# Stepwise mutation of a minibinder against a STAS/SEC14 domain-containing protein

Target, a STAS/SEC14 domain-containing protein from Hymenobacter: MLHKPRTMLPYVLLLSWPSLIIGYDTERNWLYTDWRGPQNQDTVQQGCEQMVIFLRAVGSCKILNDNTNVTVPWIEQGSVWVMDYLLPRLQAAGLHYLAWVYGPTHESWRSVNMTLALAKTDMELEAFPDVASACTWLLTKHCPRVTPTHGQRLPSRPLRSPWAPNRLKISF

Starting binder: MEITIHIEDYQKDMQKLSLDEDFDEALAVLASALVNGELDGDVDNLRKLVREIEDKGFNATFDPDDLTIKISKKE

All structures and binding outcomes here were predicted, and none was tested experimentally.

## Step 1. L19I, E21D and L34E

In the starting binder, the first parent sequence, L19 grazed target R167, L168 and F172, E21 lay near the like-charged target E49, and L34 rested against target V12. With L19I, E21D and L34E, the complex was predicted to form less readily. No reliable binding mode emerged, and the mutations were discarded. Placing a charge beside nonpolar V12 may have been costly, although L34E was not tested alone.

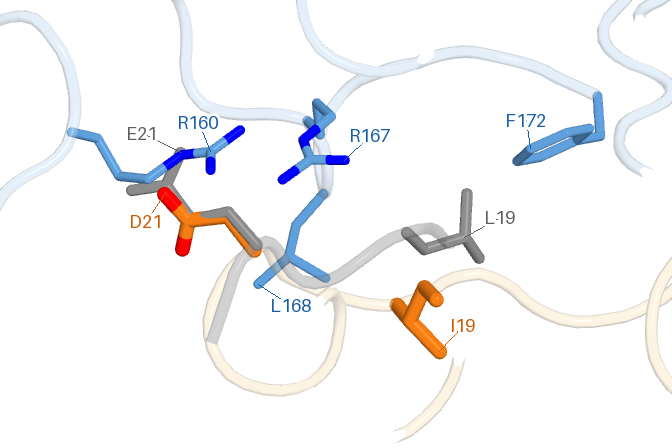
L19I and E21D near target R160, R167, L168 and F172, with old side chains gray, new ones orange and target residues blue. Throughout, dashed lines are the polar contacts of just the one model drawn; only those that persist from model to model count as bonds in the text.

## Step 2. D20R, D24K and V35A

Binder D20 lightly touched target R167, D24 formed a salt bridge with it and contacted target I53, and V35 sat against target Y24 and V58. Owing to D20R, D24K and V35A, the modelled complex weakened. The variant could not be placed with confidence and was dropped. New positive charges near R167, reduced nonpolar bulk at position 35, or both may have been responsible.

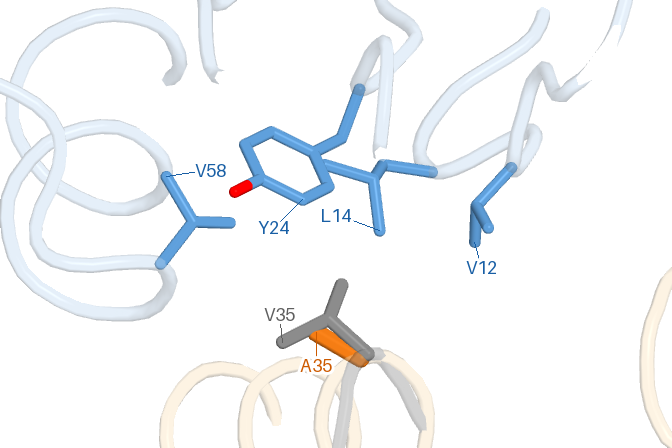
V35A with target V12, L14, Y24 and V58.

## Step 3. E8I and E25K

Binder E8 had no persistent target contact, while E25, in helix 2, leaned on target R157. Introducing E8I and E25K gave looser predicted binding. The binding mode became uncertain, and the parent sequence was retained. Repulsion between the lysine and R157 was plausible, though E8I could have contributed.

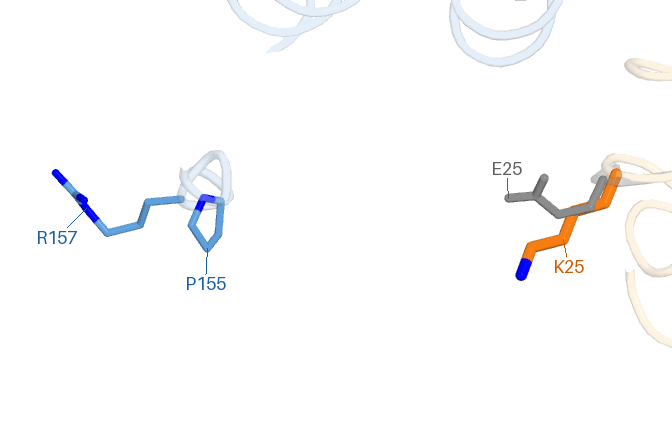
E25K with target P155 and R157.

## Step 4. A31E

A31, in binder helix 2, packed against target F54. Upon A31E, the predicted complex formed less readily. No dependable placement was found, and alanine was kept. Glutamate probably fitted poorly because it brought both bulk and charge to a close contact with an aromatic ring.

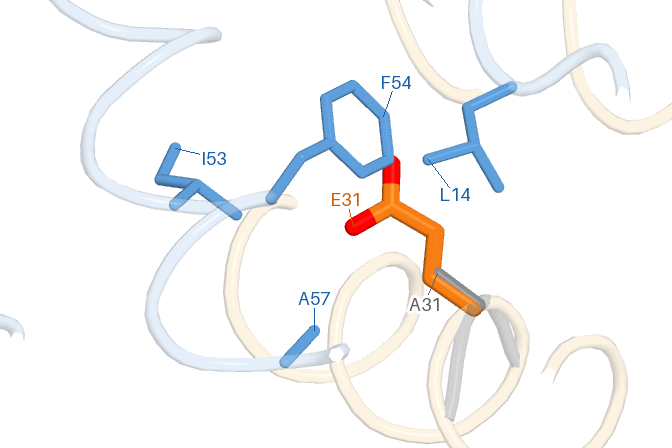
A31E with target L14, I53, F54 and A57.

## Step 5. S18D

S18, in binder helix 1, touched and hydrogen-bonded to target W17, and its backbone bonded to target R167. In the S18D variant, predicted recognition of the target was poorer. The model settled on no clear arrangement, and the mutation was rejected. A carboxylate, which is costly to strip of water, may have been ill suited to the space beside the tryptophan.

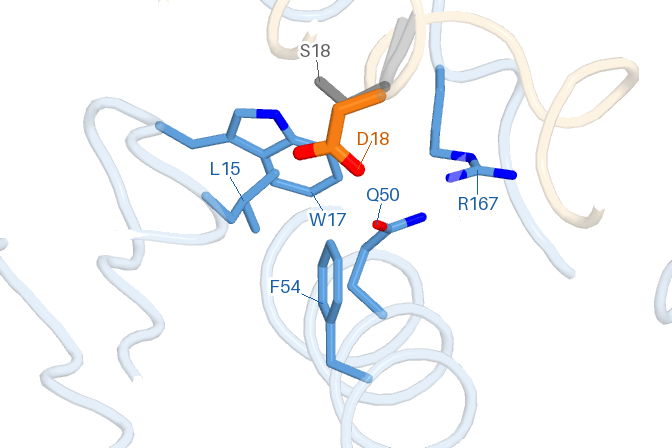
S18D with target L15, W17, Q50, F54 and R167.

## Step 6. Q11Y and L27F

Binder Q11, in helix 1, contacted target L13, and L27, in helix 2, contacted target F54. When the binder underwent Q11Y and L27F, its complex was expected to form less readily. Its position on the target was unresolved, and neither mutation was kept. Either aromatic ring could have crowded the interface.

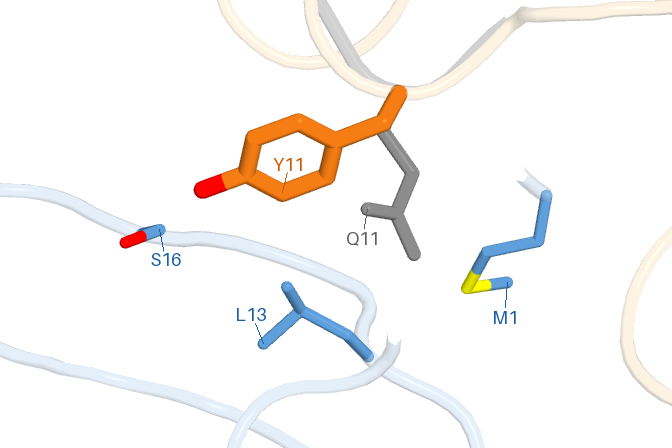
Q11Y with target M1, L13 and S16.

## Step 7. L27F

Here L27F alone replaced the binder leucine lying against target F54. Owing to this mutation, the predicted complex weakened. Again no trustworthy arrangement appeared, and leucine stayed. L27F thus sufficed to impair the design, leaving the effect of Q11Y unknown. The site seemed to accommodate a flexible aliphatic side chain better than a larger, rigid ring.

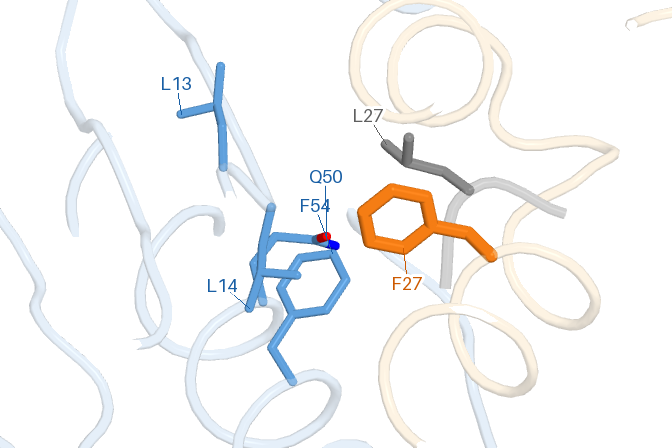
L27F with target L13, L14, Q50 and F54.

## Step 8. A28V

A28, in binder helix 2, only brushed target I53 and A57. Introducing A28V gave much tighter predicted binding, and the variant became the parent sequence. V28 packed against target A57 and the binder shifted: E25 gained a salt bridge with target R56 and L27 reached target I53, while S18 lost its hydrogen bond to target W17. The two added methyl groups probably filled a gap and seated helix 2 more snugly.

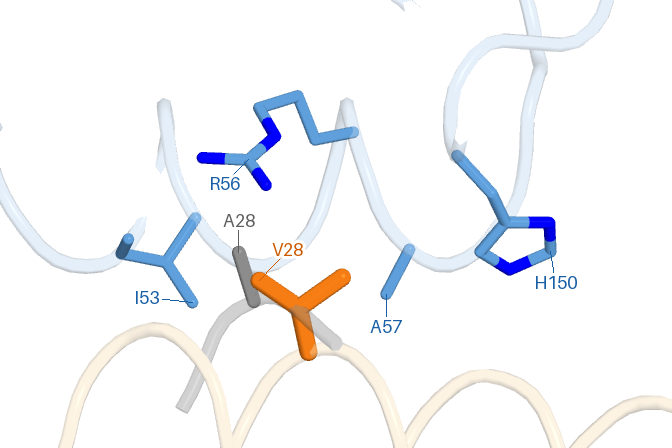
A28V with target I53, R56, A57 and H150.

## Step 9. E21T

Binder loop residue E21 now lay against target R157 and formed a salt bridge with it. Upon E21T, the modelled complex formed less readily, and the mutation was discarded. The binder shifted, leaving T21 in only marginal contact with target E49 and Y85. Threonine presumably lacked the charge and reach to hold the arginine.

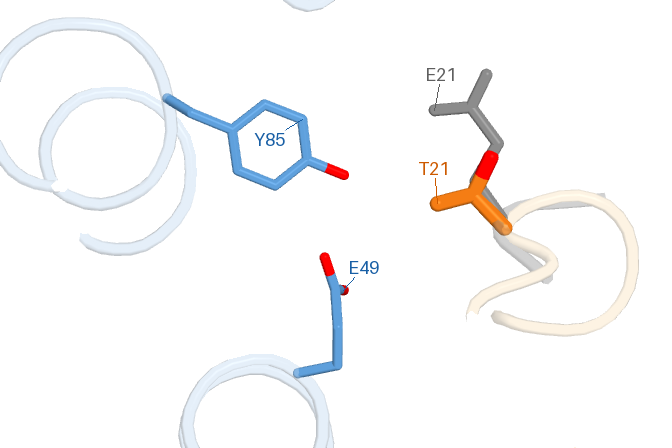
E21T with target E49 and Y85.

## Step 10. E21Y, L34Y and K56L

Binder E21 paired with target R157, L34 contacted target V12, and K56, in helix 3, had no lasting target contact. In the E21Y, L34Y and K56L variant, predicted recognition was far poorer, so the parent sequence stood. The binder adopted a different orientation. Y21 lay against target E49 and R89, Y34 touched target L14 and F54 and bonded to the L14 backbone, and L56 remained unengaged. These contacts apparently did not compensate for the original arrangement, though no single mutation could be blamed.

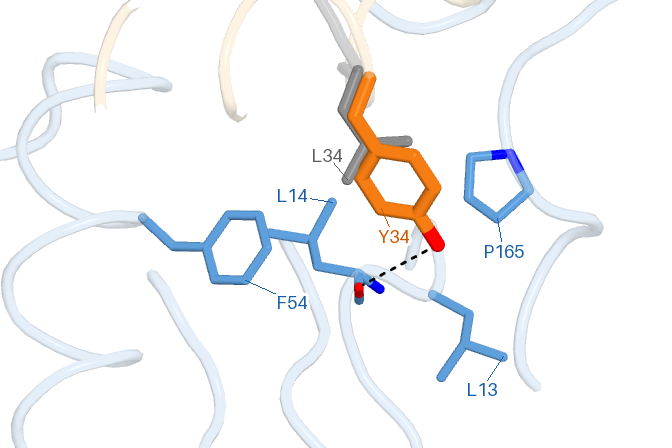
L34Y with target L13, L14, F54 and P165.

## Step 11. Q15S and S18A

In binder helix 1, Q15 hydrogen-bonded to the backbone of target S16, and the S18 backbone bonded to target Q50. With Q15S and S18A, the complex was predicted to form more readily, and both were carried forward. S15 preserved the S16 bond and added one from its own backbone to target W17, against which A18 packed. Small side chains may have let the helix approach this target strand more closely, but their separate effects were unknown.

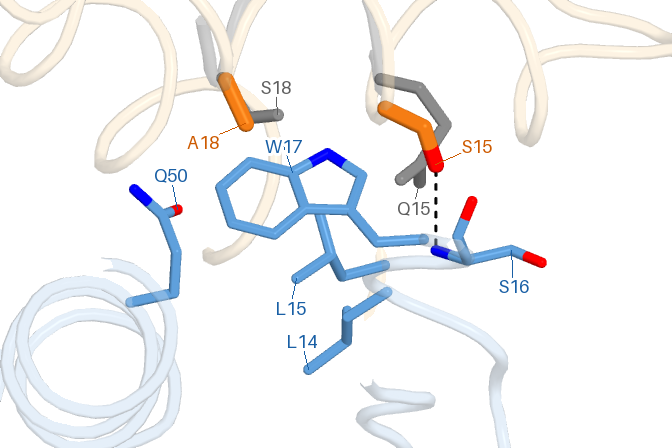
Q15S and S18A with target L14, L15, S16, W17 and Q50.

## Step 12. D24E and L27W

Binder D24 touched target I53 and formed salt bridges with target R157 and R167, while L27 lay against target I53 and F54. Owing to D24E and L27W, the modelled complex weakened greatly. It lacked a credible binding mode, and both mutations were dropped. Given the L27F result, crowding by tryptophan was a likely cause, although the longer acid may have contributed.

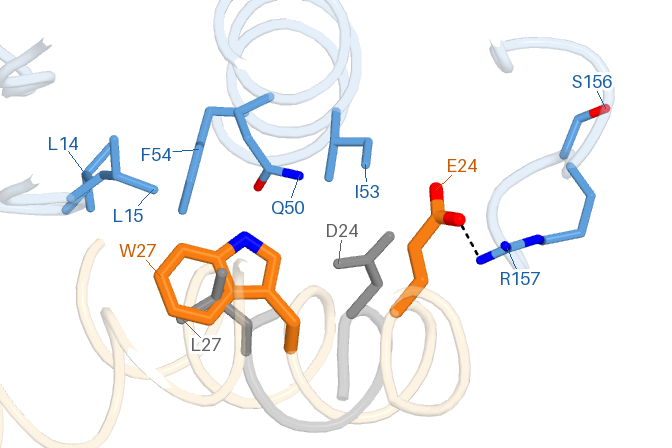
D24E and L27W with target Q50, I53, F54 and R157.

## Step 13. Q11T

Q11, in binder helix 1, still rested on target L13. Introducing Q11T gave tighter predicted binding, and the variant became the parent sequence. The binder shifted, but T11 contacted the same leucine, so the contacts did not explain the gain. A compact, partly nonpolar side chain may simply have fitted the strand better.

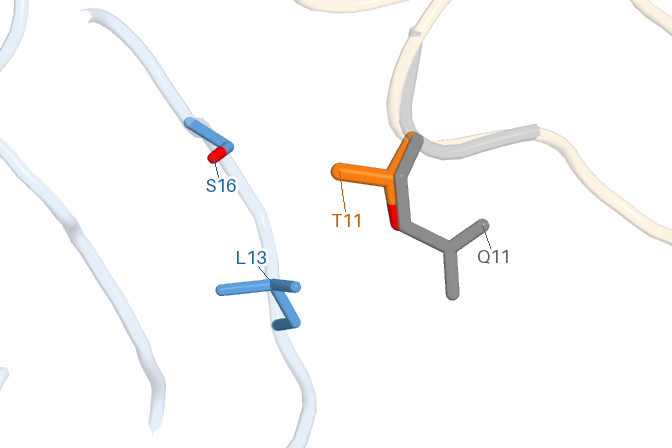
Q11T with target L13 and S16.

## Step 14. Y10A, S32R and E75Q

Binder Y10 hydrogen-bonded to the backbone of target L13, S32 skimmed target A57, and terminal E75 had no regular target contact. Upon Y10A, S32R and E75Q, the predicted complex formed more readily, and all three were retained. A10 and Q75 made no sustained contact, whereas R32 lay against target A57 and bonded to the backbones of target R56 and A57. As the binder shifted, T11 took over the L13 backbone bond and reached target L14 and L15. The arginine's reach, the closer fit of T11, or both could have accounted for the gain.

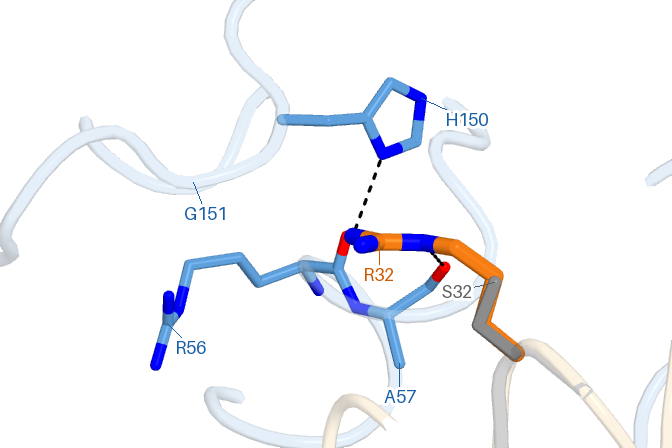
S32R with target R56, A57, H150 and G151.

## Step 15. E8L, D20A and R32Q

Binder E8 had no stable target contact, D20 grazed target R167, and R32 engaged target R56 and A57 through their backbones. In the E8L, D20A and R32Q variant, predicted recognition was much poorer. No convincing placement remained, and the set was rejected. Losing the arginine's contacts may have mattered, as may removing two acids from a binder facing several target arginines.

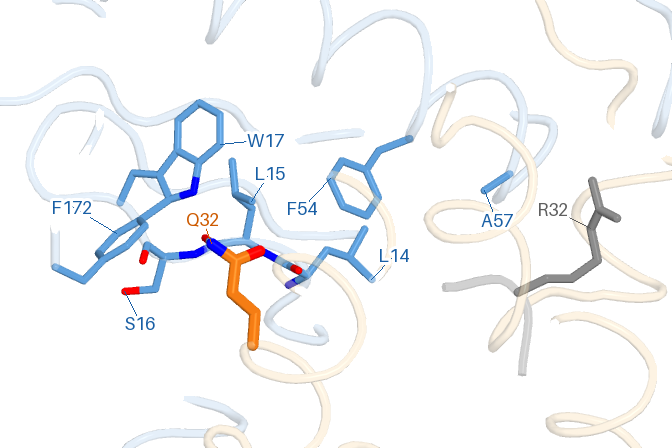
R32Q with target L14, W17, F54 and A57.

## Step 16. I7A and D24G

Binder I7 lacked a consistent target contact, while D24 touched target I53 and paired with target R157. With I7A and D24G, the complex was expected to form about as readily, and the parent sequence was kept. A7 stayed unengaged and G24 scarcely reached I53. The binder shifted, and E21 also lost its salt bridge with R157, while binder M14 gained contact with target F54. That packing may have offset the losses, suggesting that neither salt bridge was indispensable.

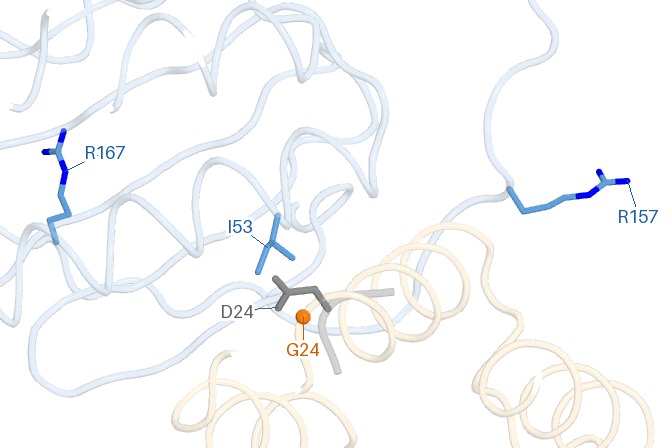
D24G with target I53, R157 and R167.

## Step 17. N45D

N45, in binder helix 3, made no steady contact with the target. After N45D, the predicted complex held about as well as before, and the mutation was not adopted. D45 was likewise unengaged. Binder A18 lost its backbone bond to target Q50, and R32 lost its bonds to target R56 and A57. The contacts did not explain these distant changes, but the unchanged outcome suggested that those bonds contributed little individually.

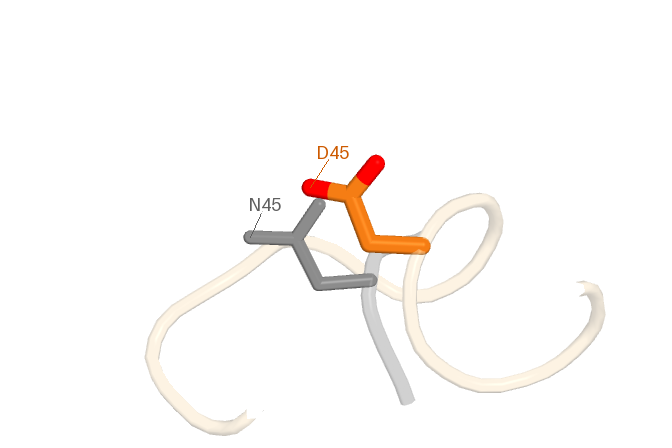
N45D, with no target residue near enough to be drawn.

## Final design and the preferences of the target

The best design came from step 14 and carried Y10A, Q11T, Q15S, S18A, A28V, S32R and E75Q. Its interface was modelled with confidence, and it was predicted to bind far better than the starting binder.

Final binder: MEITIHIEDATKDMSKLALDEDFDEALVVLARALVNGELDGDVDNLRKLVREIEDKGFNATFDPDDLTIKISKKQ

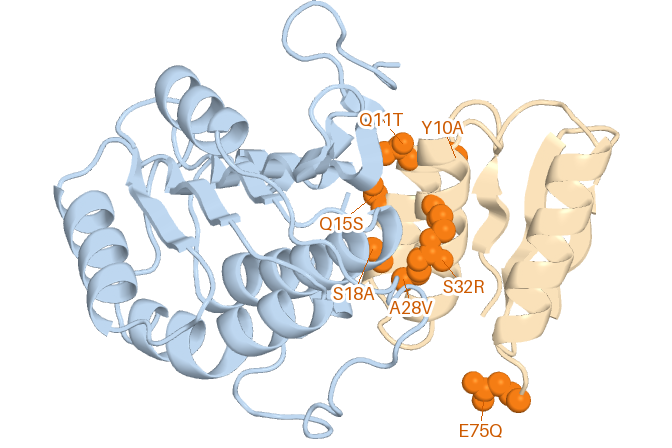
The final complex, with the target pale blue, the binder pale orange and side chains that differ from the start as orange spheres.

The predictions favored a closely fitted, nonpolar face on binder helix 2. V28 against target A57 gave the largest gain, alongside L27 and A31 on target F54, L34 on target V12 and V35 on target Y24. In helix 1, they favored the small residues T11, S15 and A18 along the target strand from L13 to W17, with binder L19 against target W17 and I170.

Around this core, the favored design had acids at binder positions 21 and 24 facing target R157, an acid at 25 facing target R56, and an arginine at 32 reaching the target backbone, although several of these polar contacts appeared dispensable. Single mutations argued against phenylalanine at binder position 27, acids at 18 and 31, and threonine at 21. Combined mutations suggested, less firmly, avoiding tryptophan at 27, glutamate or tyrosine at 34, and positive charges at 20, 24 and 25.